# Tuning an antibody against a DUF736 family protein

The target, a DUF736 family protein: MATIGTFTSTESGFTGSIRTLALNVKARIVRVETPSDKGPHFRIYAGSVELGAAWQKRSSESDRDYLSVKLDDPSFPAPIYATLAEVDGEEGLQLIWSRPNRD

The starting antibody Fv: VH: QVQLVESGPEMRKPGESLKISCKTSGYKFAKHPYAWVRQLPGKGLQWMGIIIPRESEIRYHPSVQGHVTMSTDSSLTTAYLQWSSLKASDTGIYYCARDLQQDSDDWYFASWGQGTLVTVSS VL: DIQLTQSPDSLAVSLGERATINCKSSQSLFNIYDNVNDLAWYQHKSGQPPKLLFFWADVRASGVSDRFSGSGSGTDFTLTIDNLQAEDVALYYCQHYDGWSANFGQGTKLEIK

Modelled complex:
């Protein structure tokens, strides 16, 4: 697991930064006002570029809301999946990446 | 939630020294840039400078360079602004501020102290 | 060394009408590395600290009414207040940073006519 970004709440969602070896951008996570069935609850932008999407979920273990984040761009070899959540001892929200299990 | 609590109002005569403080909440003090912004009588907001504790970096606006000193104490999570010799023209309200993000790239200030009134007169 | 010039210096607007405040920078504020405009707006009411309204030119800060909007890019930026309320009487400032300093515009005084 690695923290690859930090975010703060805004009126329209969240703003922050995403930092990996290949990605170093300021990002906006913007609430979709009327999401379609199964569509994302949020869209993620770096400037004018749509970088990804997110879905609001609730953890039964922590009883807290979090975002399931998918980042995808033609320049990526594969999509990046991460969780945006509060972490005890940290200010704001952390974007946490884990290497997915195979299968 | 970050709170910035400034020291109380100060009255001084020209030539006296003064150190005012900005106590912050939270244990991530050293990761954030802290700014001082003043409003002199009849004037707008003026950025005085910024200090980045982790980087030991201080940047002053030219109009206050050499006149004020900014510092921090990470063990007290406190930023300071001080004068060795006050002028009557230093009379004004002094705000400390912290940026919105948890890094030093962006200097737009979401969190503000309540302001410290400094009065310098004979 | 980037300068911000606001216009007008002051304006009076009737309750319920629209107020428009402009900010012009001497150089482009578009940050090509981050793909954002490095411009913020603040409201400063007498007896209170400044309040952040917008950053990255058009991103509304938490707790800011949807009657406010920020727009523009490059060198020309606008703060718009729709359906003006008495509580909106304040000084308004644009602000940018350039990695060396964080400069404010001269301010715009908004009053109710």
């Amino acid at each position: 697991m690695a923290t690859i970004g930090t975010f703060t709440s805004t009126e329209s969602g969240f703003t922050g930064s995403i930092r990996t070896l290949a990605l170093n951008v300021k990002a906006r996570i913007v609430r979709v006002e009327t999401p379609s069935d199964k569509g994302p609850h949020f869209r993620i932008y770096a400037g004018s570029v749509e970088l990804g999407a997110a879905w609001q979920k609730r953890s039964s273990e922590s009883d807290r809301d979090y975002l399931s984040v998918k980042l995808d761009d033609p320049s990526f070899p594969a999509p990046i999946y991460a969780t945006l959540a509060e972490v005890d001892g940290e200010e704001g929200l952390q974007l946490i990446w884990s290497r997915p299990n195979r299968d | 939630q970050v709170q910035l609590v400034e020291s109380g109002p100060e009255m001084r005569k020209p030539g006296e020294s003064l150190k005012i403080s900005c106590k912050t909440s939270g244990y991530k003090f050293a990761k954030h840039p802290y700014a001082w912004v003043r409003q002199l009588p009849g004037k707008g907001l003026q950025w005085m400078g910024i200090i980045i504790p982790r980087e030991s970096e201080i940047r002053y606006h030219p109009s206050v360079q050499g006149h004020v000193t900014m510092s921090t104490d990470s063990s007290l999570t406190t930023a300071y602004l001080q004068w060795s010799s006050l002028k009557a023209s230093d009379t004004g309200i002094y705000y400390c501020a912290r940026d919105l993000q948890q890094d030093s790239d962006d200097w737009y200030f979401a969190s503000w102290g309540q302001g410290t009134l400094v009065t310098v007169s004979s | 060394d980037i300068q911000l010039t606001q216009s007008p210096d002051s304006l009076a607007v009737s309750l319920g009408e629209r107020a428009t405040i402009n900010c012009k920078s001497s150089q482009s504020l578009f940050n090509i590395y981050d793909n954002v405009n490095d411009l913020a707006w603040y409201q400063h009411k007498s007896g209170q600290p400044p309040k952040l309204l917008f950053f990255w030119a058009d991103v509304r800060a938490s707790g800011v009414s949807d009657r406010f909007s920020g727009s523009g890019s490059g060198t020309d930026f606008t703060l718009t207040i729709d359906n003006l309320q008495a509580e909106d009487v304040a000084l308004y400032y644009c602000q940018h940073y350039d990695g060396w300093s964080a400069n404010f515009g001269q301010g715009t005084k908004l009053e109710i006519k």

The site spans target strands carrying T8, T15, K26 and R28, and loops carrying T10, E11, G47 and the acidic pair E90 and E91. Antibody residues are labelled heavy or light and numbered sequentially along each chain. All structures and binding effects here are computed, not measured. Each round tries swaps on the working design, the best one so far.

## Round 1: heavy Q101H

For predicted binding, heavy Q101H is beneficial. The glutamine, in CDR-H3, hydrogen-bonds to target T15. Histidine keeps that bond, reaches the threonine's backbone too and packs against it, suggesting that a flat polar ring fits this strand better than a flexible amide. Light N35 also settles against target G47. The swap stays.

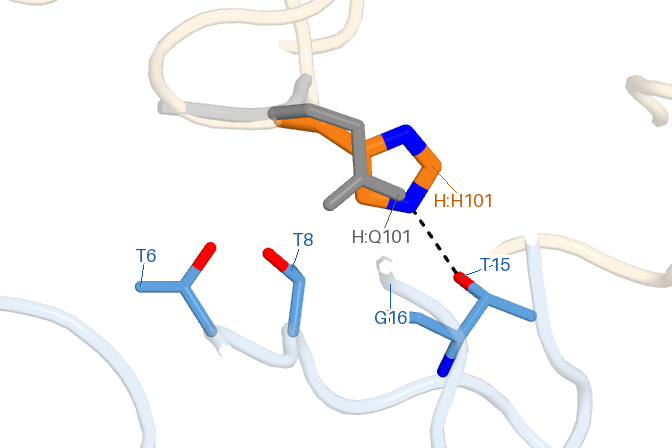
Heavy Q101H beside target T8, T15 and G16, with the old side chain gray, the new one orange and target residues blue. These views use one predicted model apiece and draw its polar contacts as dashes; the text goes by what most predictions agree on, which may be fewer bonds.

## Round 2: heavy Y27S and R98M, light A61K

Benchmarked against the working design, this variant ranks far lower for predicted binding. Heavy Y27 had rested on target G89, E90 and E91, while heavy R98 formed a salt bridge with E91. The variant cannot be placed reliably, but losing both ring and charge plausibly releases that loop.

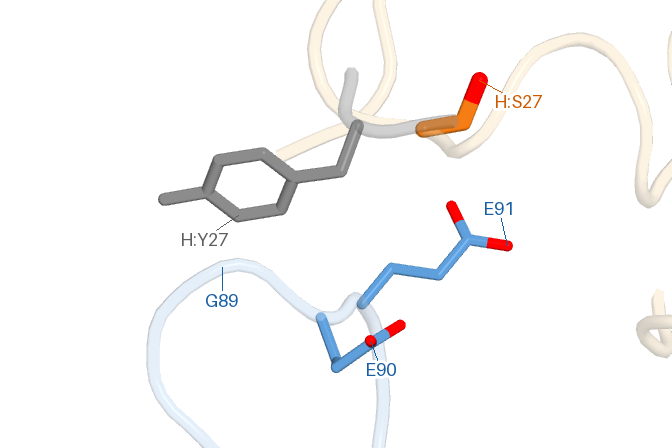
Heavy Y27S with target G89, E90 and E91.

## Round 3: light D34N and A61Q

This pair makes a worse predicted binder than the working design. In CDR-L1, light N34 still lies against target K26, but a neutral amide cannot keep aspartate's salt bridge. Light Q61 loses alanine's faint contact with target E11, and nearby packing on target T10 and E11 slips. Either swap could be responsible.

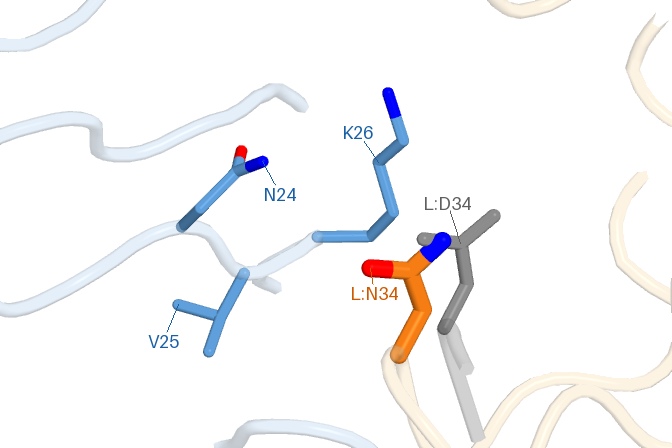
Light D34N with target N24, V25 and K26.

## Round 4: light V36I

Light V36I is predicted to perform about on par with the working design. The larger side chain just reaches target K26, where valine had no lasting contact. That touch, and new packing elsewhere on target A27 and T10, apparently add little. Valine remains.

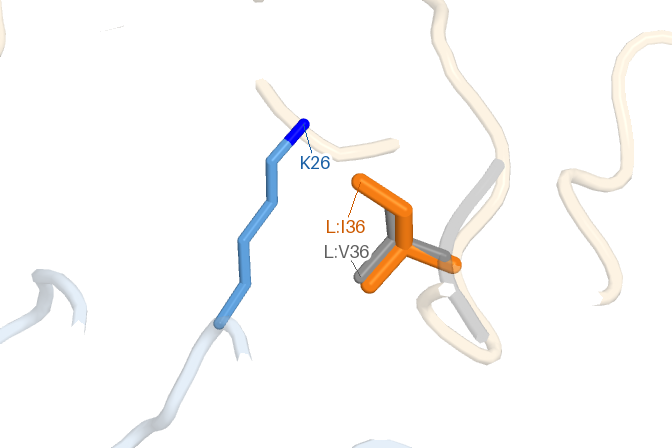
Light V36I beside target K26.

## Round 5: heavy Y27K and R98S, light F55Y

These swaps are expected to weaken the complex. They remove the ring and salt bridge at target E91 and add a hydroxyl to light F55, a framework residue lying on target T10 and T15. The new pose is uncertain, so the contacts cannot show which change matters.

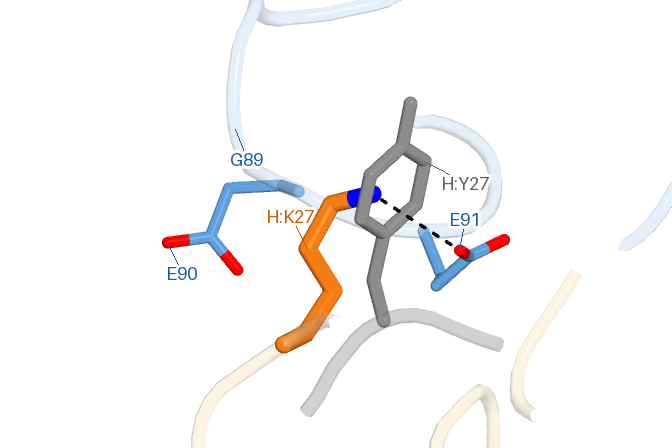
Heavy Y27K with target G89, E90 and E91.

## Round 6: heavy Y27F, light D58R and A61K

For modelled binding, this trio is strongly detrimental. Heavy F27 keeps the ring, while CDR-L2 gains positive charge. Light D58 has no stable contact in the working design but paired with target R28 at the start, so arginine there might be repelled. Without a dependable pose, that remains a guess.

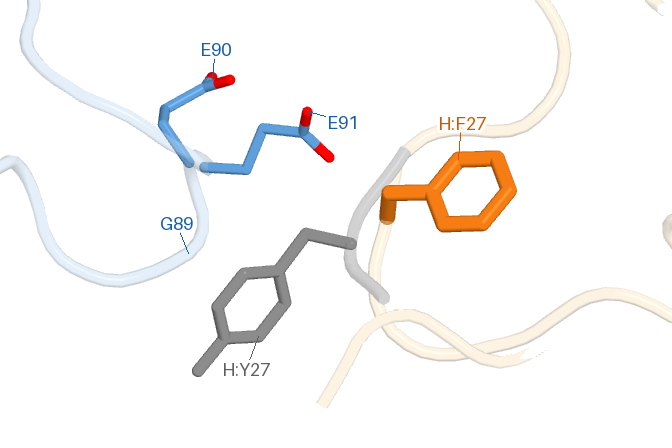
Heavy Y27F with target G89, E90 and E91.

## Round 7: heavy K28S and H32Y, light F30Y

Compared with the working design, this variant ranks higher for predicted binding. In CDR-H1, heavy K28's salt bridge to target E90 and heavy H32's hydrogen bond to target E91 both give way to glancing contacts. Neither ring at light 30 engages the target.

Elsewhere, light S62 gains a hydrogen bond to the target S9 backbone, and light N35 eases off target G47. These contacts do not readily explain the gain. All three swaps carry forward.

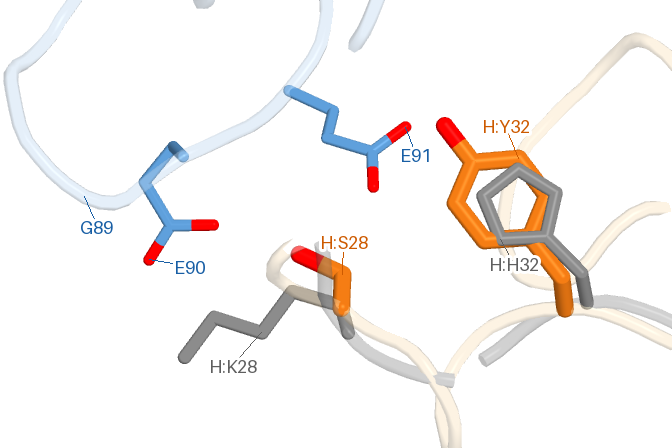
Heavy K28S and H32Y with target G89, E90 and E91.

## Round 8: heavy R98T

Heavy R98T makes a far worse predicted binder than the working design. Arginine reaches from the base of CDR-H3 to pair with target E91, whereas short, neutral threonine holds no target contact. The bond from light S62 to target S9 also disappears. As a lone swap, this is good evidence that the arginine matters, probably for both charge and reach.

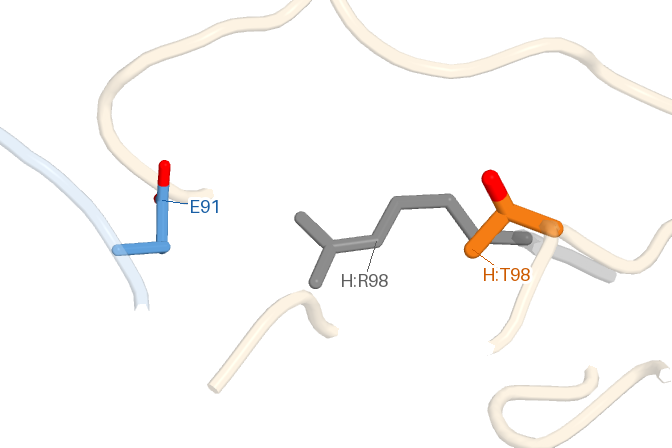
Heavy R98T beside target E91.

## Round 9: heavy D106E, light F55N and A61L

This variant is predicted to perform far worse than the working design. Light N55 removes the aromatic surface covering target T10 and T15. The other swaps enlarge side chains that only grazed target K26 and E11. Lost ring packing is a plausible cause, though no trustworthy pose emerges to support it.

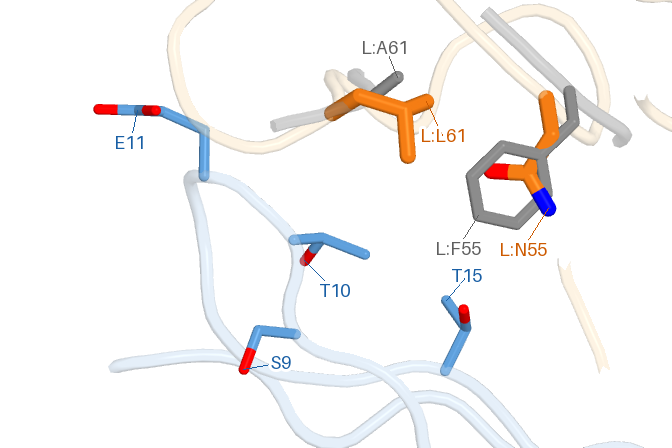
Light F55N and A61L with target T10, E11 and T15.

## Round 10: heavy S28Q and D103S, light F55W

Together, these swaps are expected to weaken the complex greatly. Light W55 keeps phenylalanine's packing and adds a hydrogen bond to target T15. However, heavy H101 loses its packing and backbone bond there, and heavy L100 loses its hydrogen bond to target T8.

The bulkier ring may crowd CDR-H3 off the strands. The heavy swaps alter only marginal contacts of their own, but cannot be ruled out.

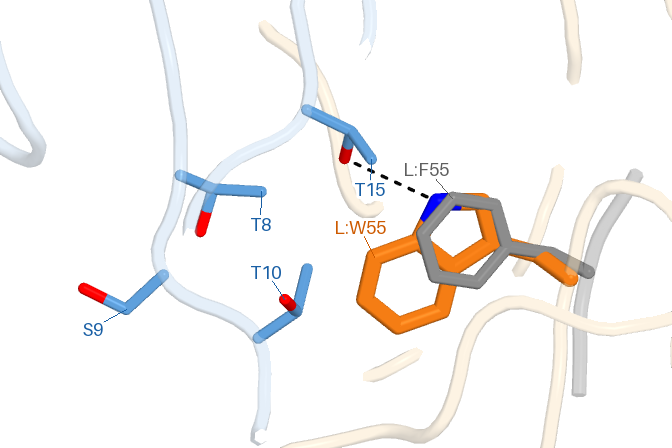
Light F55W with target T8, T10 and T15.

## Round 11: heavy K31H and H101T, light D34E

For computed binding, this combination is very detrimental. Heavy K31 had a salt bridge with target E90, which mostly neutral histidine is unlikely to keep. Heavy T101 lacks the ring that sat on target T15, and light E34 lengthens the acid paired with target K26. The variant's placement is unresolved, leaving the cause open.

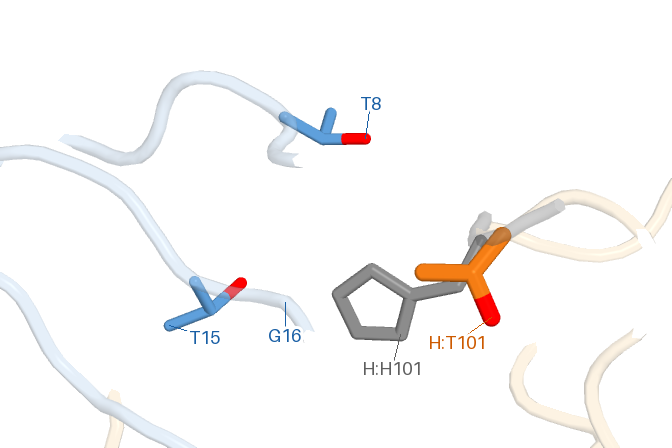
Heavy H101T, laid onto the earlier design's pose, with target T8, T15 and G16.

## Round 12: heavy D103N, light D34N and A61Q

Set against the working design, this variant ranks far lower for predicted binding. Light N34 again forfeits the salt bridge to target K26, while heavy 103 skims target R19 as before. Heavy L100 lets go of target T8, and light F55 of target T10. This echoes round 3, though the two light swaps remain entangled.

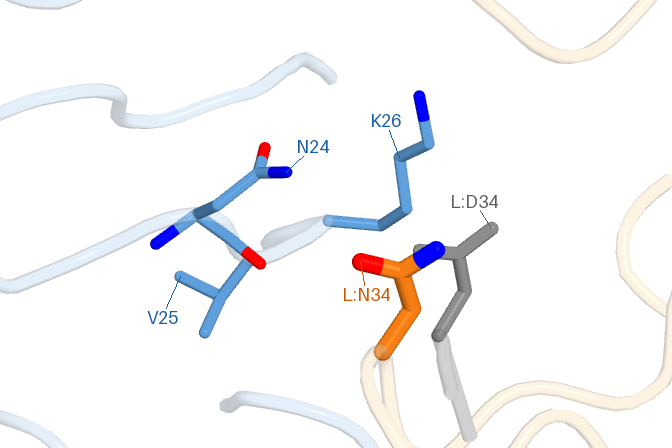
Light D34N with target N24, V25 and K26.

## Round 13: light N35Q and Y97G

This pair gives a better predicted binder than the working design. Light N35 only brushed target G47, and glutamine, one carbon longer, packs against it. Extra reach may suit a glycine, which offers only backbone. Light 97, in CDR-L3, has no persistent target contact before or after, but could act indirectly. Both swaps stay.

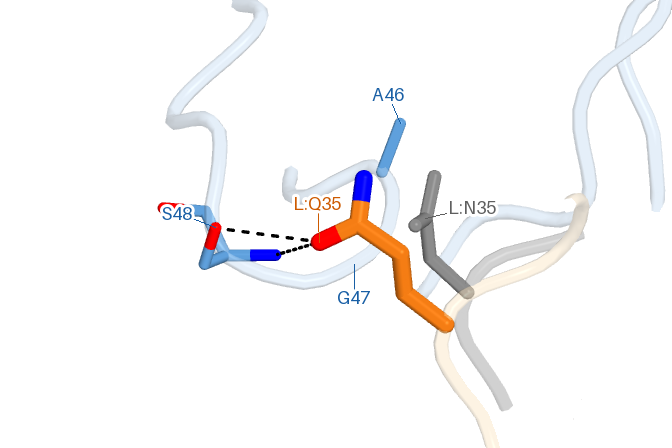
Light N35Q with target A46, G47 and S48.

## Round 14: heavy G26N, K31E and R98Y

In the predictions, this variant performs far worse than the working design. It removes the positive partners of target E90 and E91 and puts an acid in place of one, while heavy G26 had scarcely met the target. No reliable pose results, but lost salt bridges and repulsion are likely contributors.

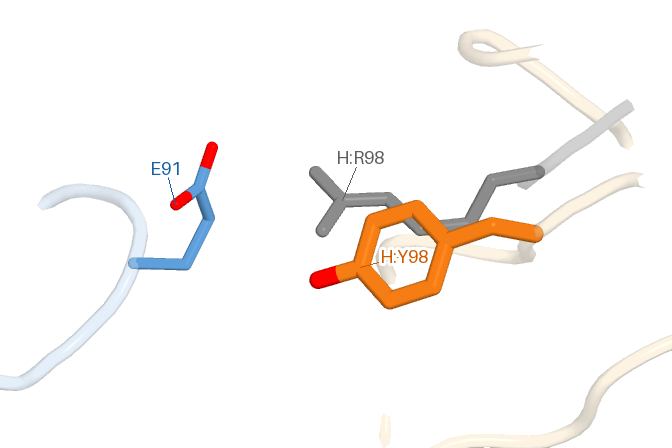
Heavy R98Y beside target E91.

## Round 15: light V36I, D38L and W100N

These swaps are expected to strengthen the complex. Light I36 again grazes target K26, while light 38 and 100 make no sustained target contact in either form. Light Y33 gains a hydrogen bond to the target N24 backbone. Since light V36I alone was about neutral earlier, its companions may help by reshaping the loops. All three are kept.

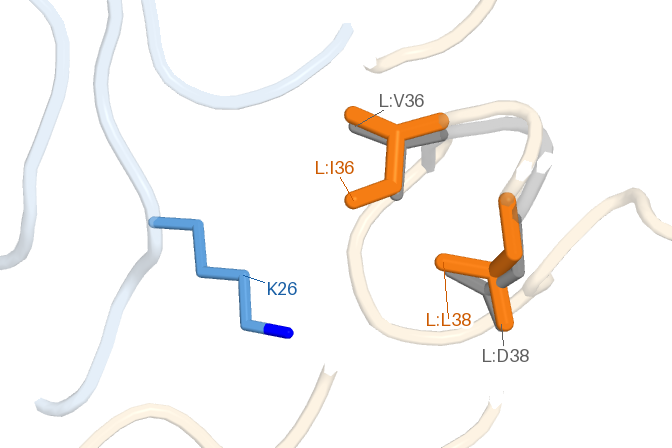
Light V36I and D38L beside target K26.

## The final design

Round 15 gives the best design overall, with far better predicted binding than the start. It carries heavy K28S, H32Y and Q101H, plus light F30Y, N35Q, V36I, D38L, Y97G and W100N.

Its sequence: VH: QVQLVESGPEMRKPGESLKISCKTSGYSFAKYPYAWVRQLPGKGLQWMGIIIPRESEIRYHPSVQGHVTMSTDSSLTTAYLQWSSLKASDTGIYYCARDLHQDSDDWYFASWGQGTLVTVSS VL: DIQLTQSPDSLAVSLGERATINCKSSQSLYNIYDQINLLAWYQHKSGQPPKLLFFWADVRASGVSDRFSGSGSGTDFTLTIDNLQAEDVALYYCQHGDGNSANFGQGTKLEIK

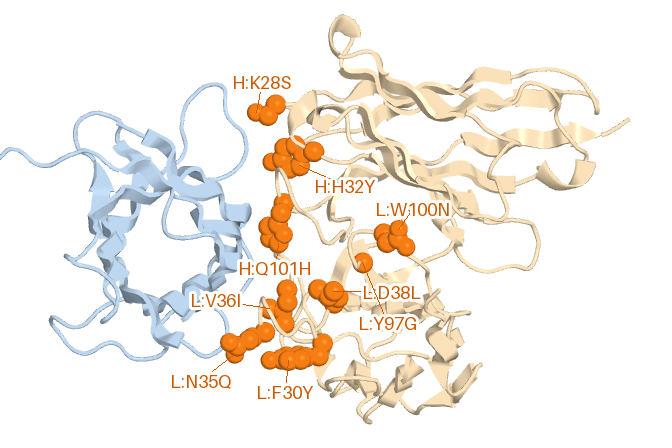
The final complex, with the target pale blue, the antibody pale orange and side chains that differ from the start as orange spheres.

## What this target wants

The predictions most clearly favor a long, positive arginine at heavy 98 for target E91 and a polar histidine ring at heavy 101 for target T15. Each is supported by a single swap.

Grouped swaps more tentatively favor tyrosine at heavy 27 and lysine at heavy 31 along the target's acidic loop, aspartate at light 34 for target K26, and phenylalanine at light 55 over target T10 and T15. Glutamine at light 35 appears to suit target G47, and in the final design it also hydrogen-bonds to target S48.

The predictions argue against stripping those charges, resizing the light 55 ring or enlarging light A61, although the last two were only tried alongside other swaps. Be wary, too, of gaining a new hydrogen bond at the cost of CDR-H3's hold on target T8 and T15.